The target is shikimate kinase from Actinomycetota, an enzyme that phosphorylates shikimate on the route to aromatic amino acids. The site is built from helices and glycine-rich loops, with nonpolar patches set among many charged side chains, especially arginines.

Target sequence, which may be one domain of the protein: MIVLVGFMGAGKTTVGRILARRLGVPFRDSDVVIEQRAGRPIRQIFAEEGEPAFRDLEHKVIADLLDGTDSVLALGGGAVQRADTRDLLKDVPVAYLRISYAEAMRRVGGDQGRPMLVRPDVAQLHAERDLVYAEAATVTVDAGTSPPEAIARDILTLLADAEAS

Starting design, a 74-residue minibinder with three helices: GLTRRERRRTEELNRQLSGYAEMLMYAYDGADNSPEDTEDNRAEIALARAFVSVDDEDEAALERVLEAIRAFAQ

Co-folded model of the target and the binder:
């Protein structure tokens, strides 16, 4: 099993599908399972029940998905915020798909060709999350500019090296 | 620049917008990764773009973005 973490726009789903295909295992996405169990989109869970209720559901879903089945599992960008969710990952290979704040904002902003305004709140969130992802991760890869296939290959190489140590 | 009143108002609007950051980030990832081009997915992408690009000193723009986010979330 390999768990993928990273900020919004890091490409966890694209890279995760490539990894799963290379390994011959299922790809799973915790956000998809959360919505399936709730019967509604995550935005509605936030709006109707608030972030604490969403985090409770997210934790339970991730705990169930870490059932020992050999798979690639992508987590939502904020999943690592809760300590008890991080504890679930302590014995699992975790790859951090790292992108810079500037690259993440460029991907969200699309191809509009204009300078991106800096939102200090999102920049601070990114800076704080970068530390949490790095601490939770077994390996960290640069997901900013490399093709998804190269990123997937790097993850496998780094995880094999970490296991051999 | 901004008067003291305008600064207080924009700071409050930005604080309220910051409260939606997590929801918008999750919504963006879900919509961006979806194979379907639905009206909801287009709206979630557009709202995330507006949120990250709005001028944090433009009171009228901040009000419009905040109103749009709240209407869609409700």
């Amino acid at each position: 099993m390999i768990v993928l973490v990273g900020f919004m726009g890091a490409g966890k789903t694209t890279v995760g599908r490539i990894l799963a295909r290379r390994l011959g295992v299922p790809f799973r996405d915790s956000d998809v399972v959360i919505e399936q169990r709730a019967g509604r989109p995550i935005r509605q869970i936030f709006a109707e029940e608030g972030e604490p209720a969403f985090r409770d559901l997210e934790h339970k879903v991730i705990a169930d998905l870490l059932d020992g089945t050999d798979s690639v599992l992508a987590l939502g960008g904020g999943a690592v915020q809760r300590a008890d969710t991080r504890d679930l990952l302590k014995d699992v290979p975790v790859a951090y798909l790292r992108i810079s704040y500037a690259e993440a904002m460029r991907r969200v902003g699309g191809d509009q060709g204009r300078p991106m305004l800096v939102r200090p709140d999102v920049a601070q969130l990114h800076a704080e999350r970068d530390l949490v992802y790095a601490e939770a991760a077994t390996v960290t890869v640069d997901a900013g500019t490399s093709p998804p296939e190269a990123i997937a290959r790097d993850i496998l190489t780094l995880l094999a090296d970490a296991e051999a140590s | 620049g901004l008067t003291r009143r305008e600064r207080r108002r924009t700071e409050e609007l930005n604080r309220q917008l910051s409260g939606y950051a997590e929801m918008l980030m999750y919504a963006y990832d879900g919509a961006d990764n979806s194979p379907e081009d639905t009206e909801d997915n287009r709206a979630e992408i557009a709202l995330a773009r507006a949120f990250v690009s709005v001028d944090d000193e433009d009171e009228a723009a901040l009000e419009r973005v905040l109103e749009a986010i709240r209407a869609f979330a409700q």

Every structure and binding verdict here is a prediction drawn from a modeled interface, not a measurement. Each trial makes one substitution in the template, meaning the best binder so far, and is compared with it.

## Trial 1: D55→Y

Is D55→Y likely to hurt the interaction with the target?

Result: Yes, predicted binding falls sharply. The binder's loop residue D55 only grazes target L117, and with tyrosine the binder cannot be placed reliably. So faint a contact does not explain the loss.

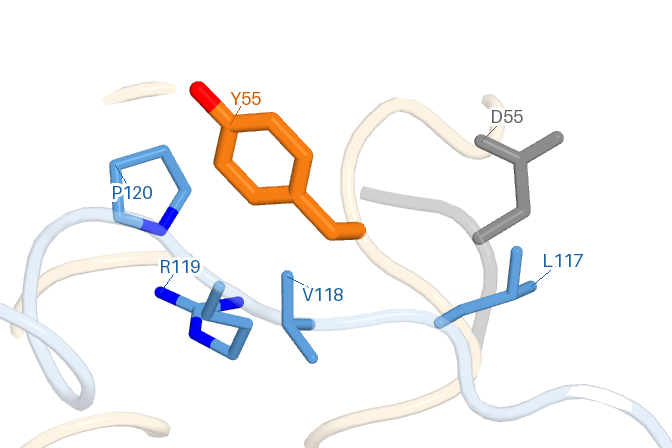
D55→Y, with the old side chain in gray, the new one in orange, and target L117, V118, R119 and P120 in blue. Dashes in these pictures mark polar contacts in a single prediction; the text follows the consensus of the predictions, so the two can differ.

## Trial 2: Y26→H

Does the Y26→H variant lose affinity for the target?

Result: Yes, much of the predicted affinity is lost. On binder helix 1, Y26 nestles against target D31, I42, F54, G76 and G78, and hydrogen-bonds to R55, E58 and the backbone of G78 and A79. Histidine keeps much of this and adds a bond to D31, but loses those to E58 and A79, probably because it is shorter. Binder D29 also loses its bond to the backbone of target G9.

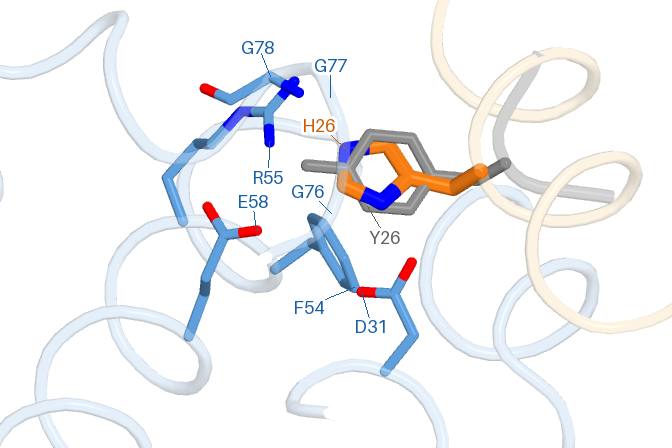
Y26→H with target D31, F54, R55, E58 and G76 to G78.

## Trial 3: I69→V

Does I69→V undermine what the template already does well?

Result: No, it is predicted to keep pace. Neither side chain makes lasting contact with the target from this helix 3 position. Elsewhere, binder Y26 gains packing with target F46, while binder D40 loses its salt bridge to target R43 and binder R49 its packing with target V108.

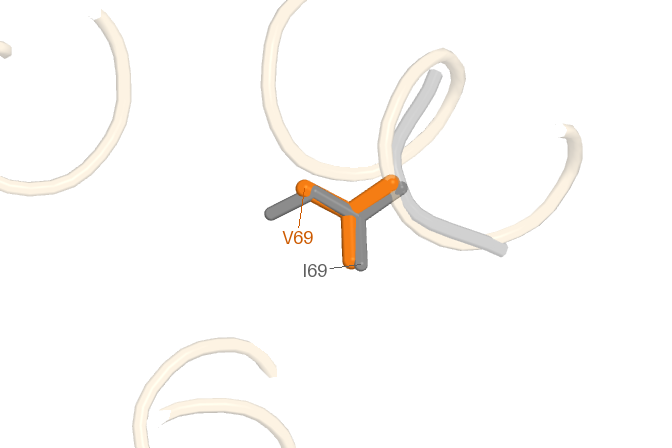
I69→V, with no target residue near enough to draw.

## Trial 4: D56→E

Is binding impaired by D56→E?

Result: No, predicted binding is preserved. In the binder loop, D56 merely brushes target V118, R119 and P120. The longer glutamate forms a salt bridge with R119 and rests against P120, but also approaches the negative target D121, which may cancel the benefit.

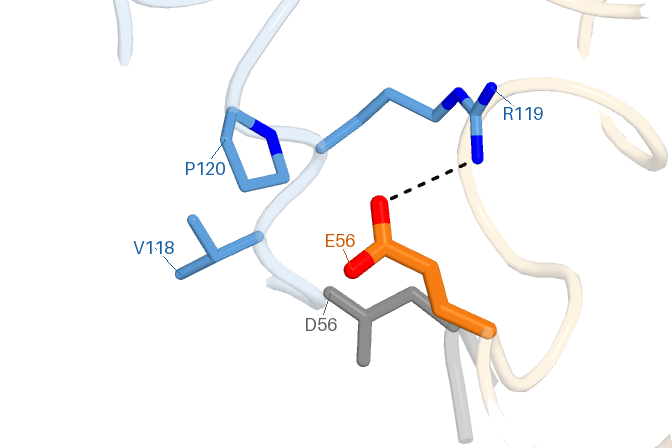
D56→E beside target V118, R119 and P120.

## Trial 5: F72→W

What verdict would you give F72→W for binding the target?

Result: Neutral; modeled binding is about flat. Either ring on binder helix 3 lies against target R43, so the larger one seems to add little. The salt bridge from binder D40 to R43 disappears without evident cost.

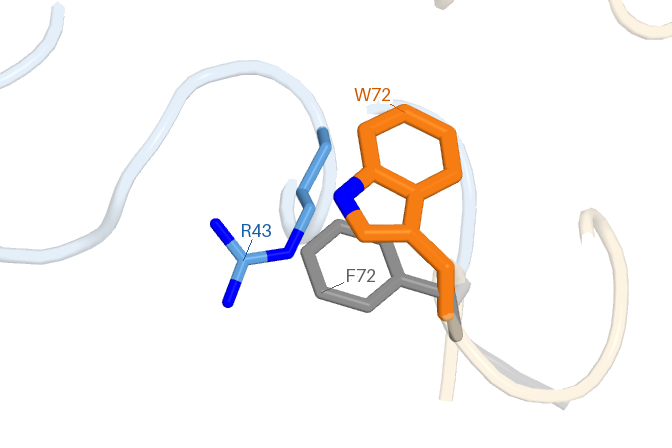
F72→W beside target R43.

## Trial 6: F51→Q

Would you expect F51→Q to hurt the interaction?

Result: Yes, it is predicted to hurt badly. On binder helix 2, F51 lies against target R119 and V122, whereas the glutamine variant finds no dependable placement. A polar amide is probably a poor partner for valine and the hydrocarbon stretch of arginine.

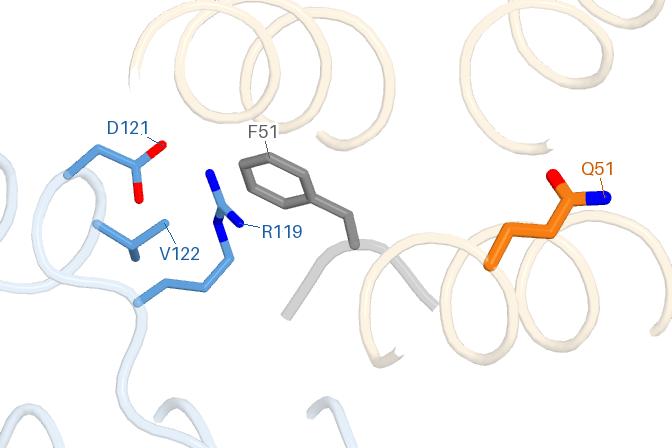
F51→Q laid onto the template's pose, with target R119, D121 and V122.

## Trial 7: V54→M

Does the V54→M variant lose affinity?

Result: Yes, computed affinity drops steeply. The binder's loop residue V54 only skims target R119, and methionine leaves the binding arrangement uncertain. The loop may need a compact side chain here, but the contacts do not establish a cause.

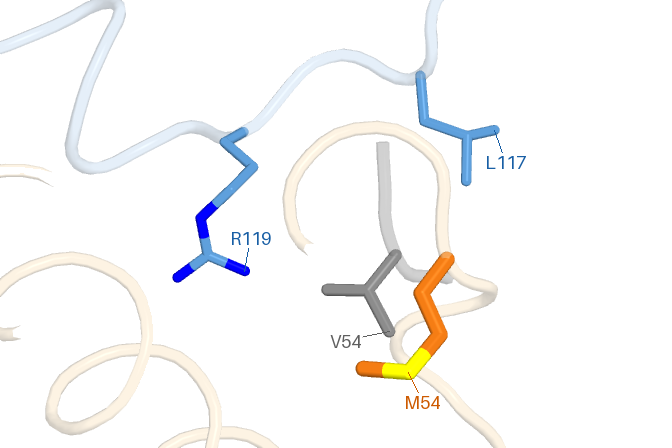
V54→M laid onto the template's pose, with target L117 and R119.

## Trial 8: D32→I

Does D32→I undermine the template's hold on the target?

Result: No, it is predicted to build on it, and I32 joins the template. Neither residue holds a steady target contact from helix 1, so contacts do not explain the gain. Isoleucine may suit the helix better than aspartate, or this spot may prefer an uncharged side chain.

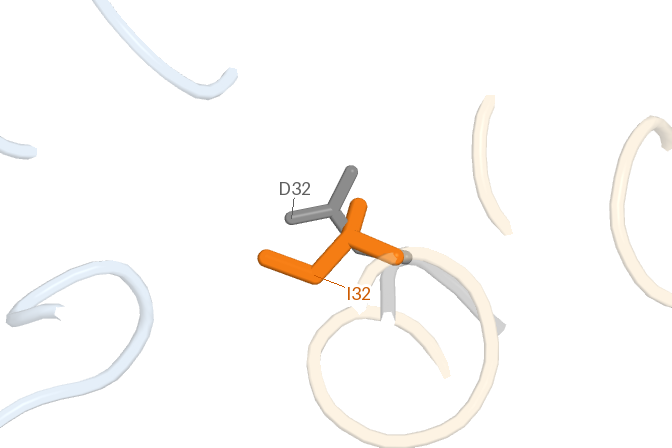
D32→I, with no target residue close enough to show.

## Trial 9: M23→E

Is binding impaired by M23→E?

Result: Yes, modeled binding is severely impaired. On binder helix 1, M23 fits against target R43 and F46. Glutamate could in principle pair with the arginine, yet no reliable complex emerges. A charged group probably cannot replace methionine's nonpolar fit against the F46 ring.

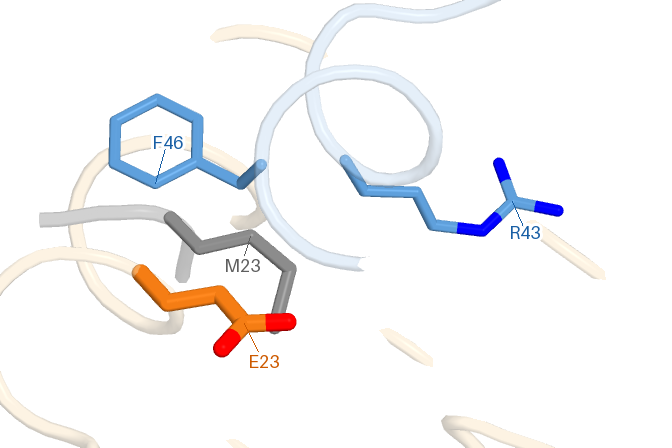
M23→E beside target R43 and F46.

## Trial 10: E44→A

What verdict would you give E44→A?

Result: Favorable; predicted binding goes up, and A44 is carried forward alongside I32. On binder helix 2, E44 forms a salt bridge with target R43, while alanine makes no lasting contact. Losing a bridge does not explain a gain. Alanine may stabilize the helix, and since binder D40 still pairs with R43, the glutamate may be redundant.

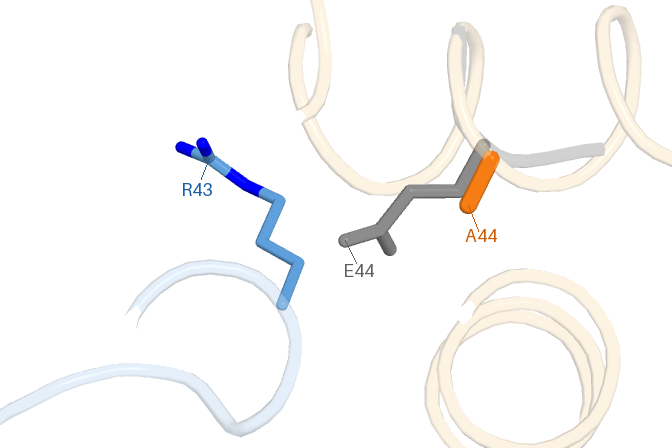
E44→A beside target R43.

## Trial 11: Y26→G

Is Y26→G likely to hurt the interaction?

Result: Yes, the predicted damage is large. Glycine gives up all of tyrosine's packing and hydrogen bonds in the pocket around target F54, R55 and E58. It probably leaves that pocket empty, and its flexibility may also loosen binder helix 1.

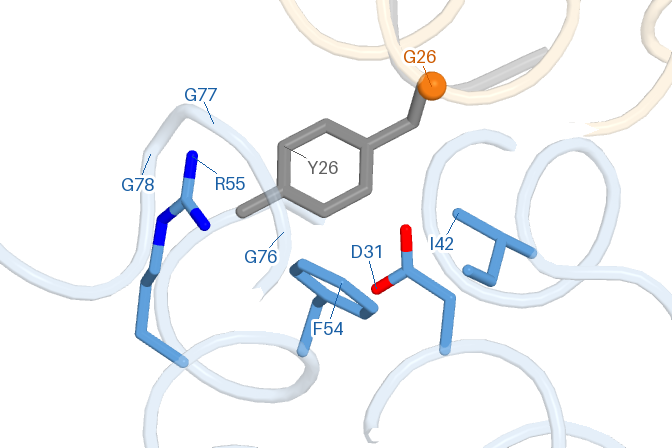
Y26→G with target D31, I42, F54, R55 and G76 to G78.

## Trial 12: A73→W

Does the A73→W variant lose affinity for the target?

Result: Yes, expected affinity is far lower. Near the end of binder helix 3, A73 lightly touches target R43, Q44 and A47. Tryptophan settles against R43, but binder E22 loses its packing with target F46, and binder M25 with target F7 and L125. Bulk at this edge may shift helix 1 out of its seat.

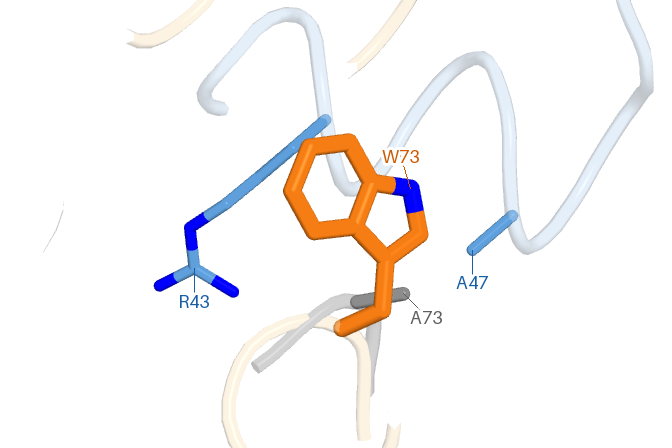
A73→W beside target R43 and A47.

## Trial 13: F51→M

Does F51→M undermine what the template does well?

Result: No, it keeps pace in the prediction. Methionine only brushes target R119 and V122, where phenylalanine sits snugly, but binder L17 and E22 gain packing with target R119 and R55, respectively. Set beside the glutamine variant, this suggests that nonpolar character matters more here than the ring itself.

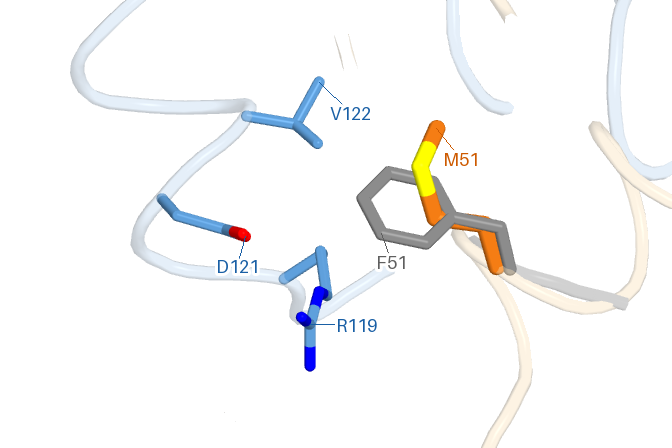
F51→M with target R119, D121 and V122.

## Trial 14: I32→K

Is binding impaired by I32→K?

Result: Yes, predicted binding is greatly impaired. In the current template, binder I32 just grazes target G9, and lysine makes no lasting contact, a difference too small to explain the loss. With both aspartate and lysine ranking below isoleucine, the position seems to disfavor charge of either sign.

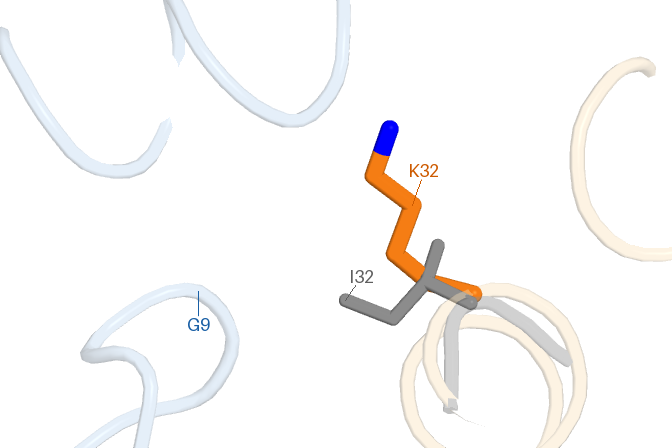
I32→K near target G9.

## Trial 15: V52→M

How would you judge V52→M for binding the target?

Result: Neutral; computed binding is about level. On binder helix 2, V52 meets target M105 and V108. Methionine keeps M105 and trades V108 for M8 and V122, apparently exchanging one nonpolar fit for a comparable one.

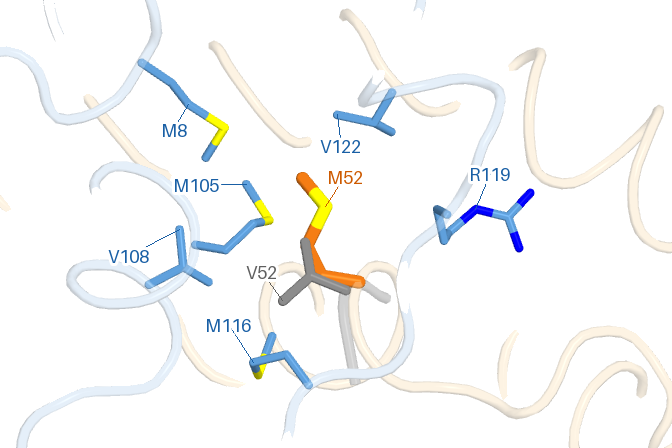
V52→M with target M8, M105, V108, M116, R119 and V122.

## Trial 16: M23→I

Would you expect M23→I to hurt the interaction?

Result: Yes, it is predicted to hurt. Isoleucine lies against target R43 and F46 just as methionine does, so the contacts alone do not account for the decline. Its stiffer, branched shape may follow that surface less closely.

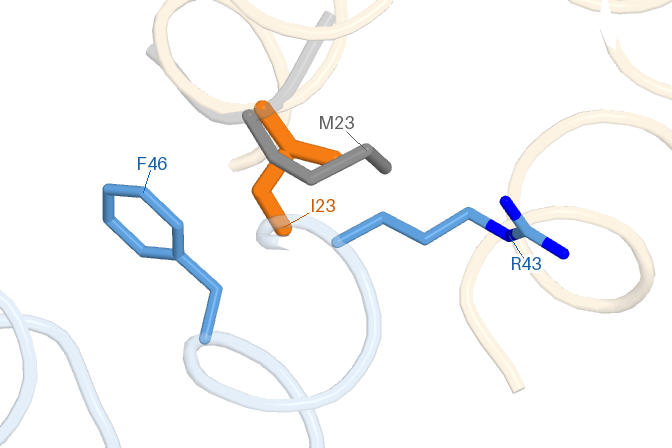
M23→I beside target R43 and F46.

## Trial 17: D56→V

Does D56→V undermine the template's hold on the target?

Result: No, it is expected to keep pace. Binder D56 now only skims target V118 and P120. Valine rests against target R119, and binder M25 gains contact with target V122, without a clear benefit. This loop position appears to accept both acidic and nonpolar residues.

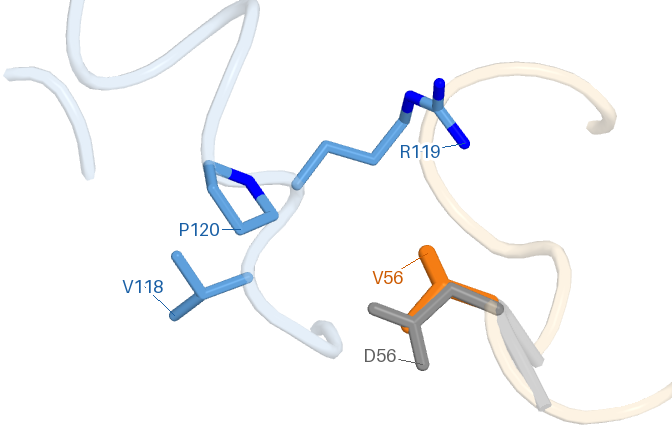
D56→V beside target V118, R119 and P120.

## Trial 18: E22→H

Does the E22→H variant lose affinity?

Result: Yes, predicted affinity falls. On binder helix 1, E22 lies against target F46 and forms salt bridges with R55 and R129, despite the nearby negative E51. Histidine packs with F46 and E51 and hydrogen-bonds to E51 and R129, but the bridges are gone. They seem to be worth more than relief from the repulsion.

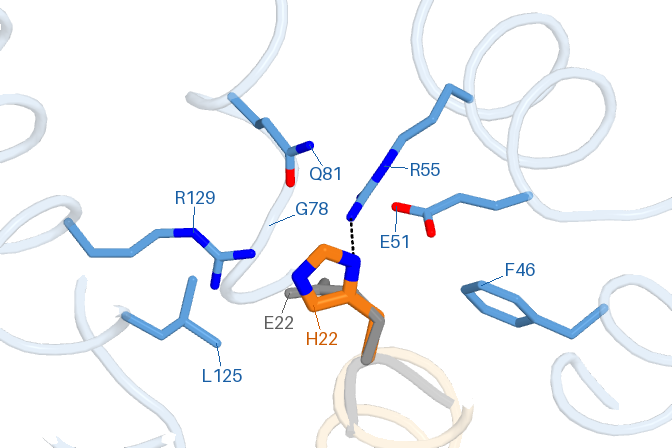
E22→H with target residues including F46, E51, R55 and R129.

## The final design

The best design overall is D32→I + E44→A, which is predicted to bind far better than the start.

Its sequence: GLTRRERRRTEELNRQLSGYAEMLMYAYDGAINSPEDTEDNRAAIALARAFVSVDDEDEAALERVLEAIRAFAQ

Relative to the start, binder D29 gains a salt bridge with target K12, and the backbone of binder F72 gains a hydrogen bond to target R43. Besides the E44 bridge, the design loses the bond from binder S53 to target R114 and the packing of binder R49 against target V108. These shifts at other positions cannot be assigned to either substitution alone.

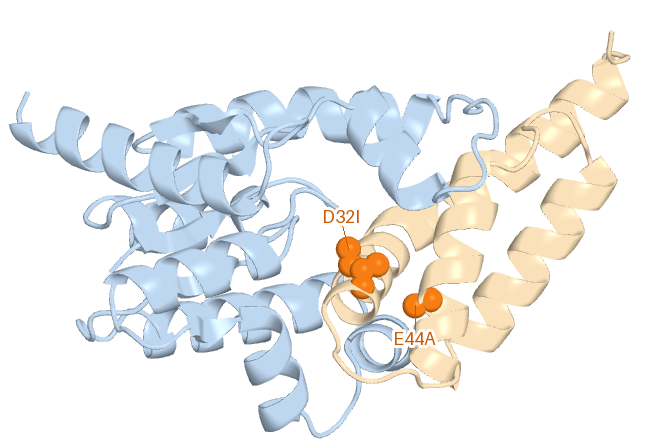
The final complex, with the target in pale blue, the binder in pale orange, and the substituted side chains I32 and A44 as orange spheres.

## What this target wants

The predictions favor an interface centered on binder helix 1. Position 26 calls for tyrosine, which combines ring packing with hydrogen bonds around target R55, E58 and the glycine-rich loop. Position 22 prefers an acid facing target R55 and R129, and position 23 a flexible, nonpolar methionine against target R43 and F46. Binder M25, Y28 and D29 extend the interface around target M8, though no trial varies them.

On helix 2, the predictions support nonpolar side chains: phenylalanine or methionine at 51, and valine or methionine at 52. Outside the main contacts, they favor isoleucine at 32 and alanine at 44. Positions 56, 69 and 72 tolerate the substitutions tried.

The changes predicted to weaken binding, and so best avoided, are shrinking Y26, removing the acid at 22, placing a charge at 32, putting an acid or a branched residue at 23, and making 51 polar. The same goes for bulkier residues at 54, 55 and 73, where even a position that hardly meets the target can be costly to change.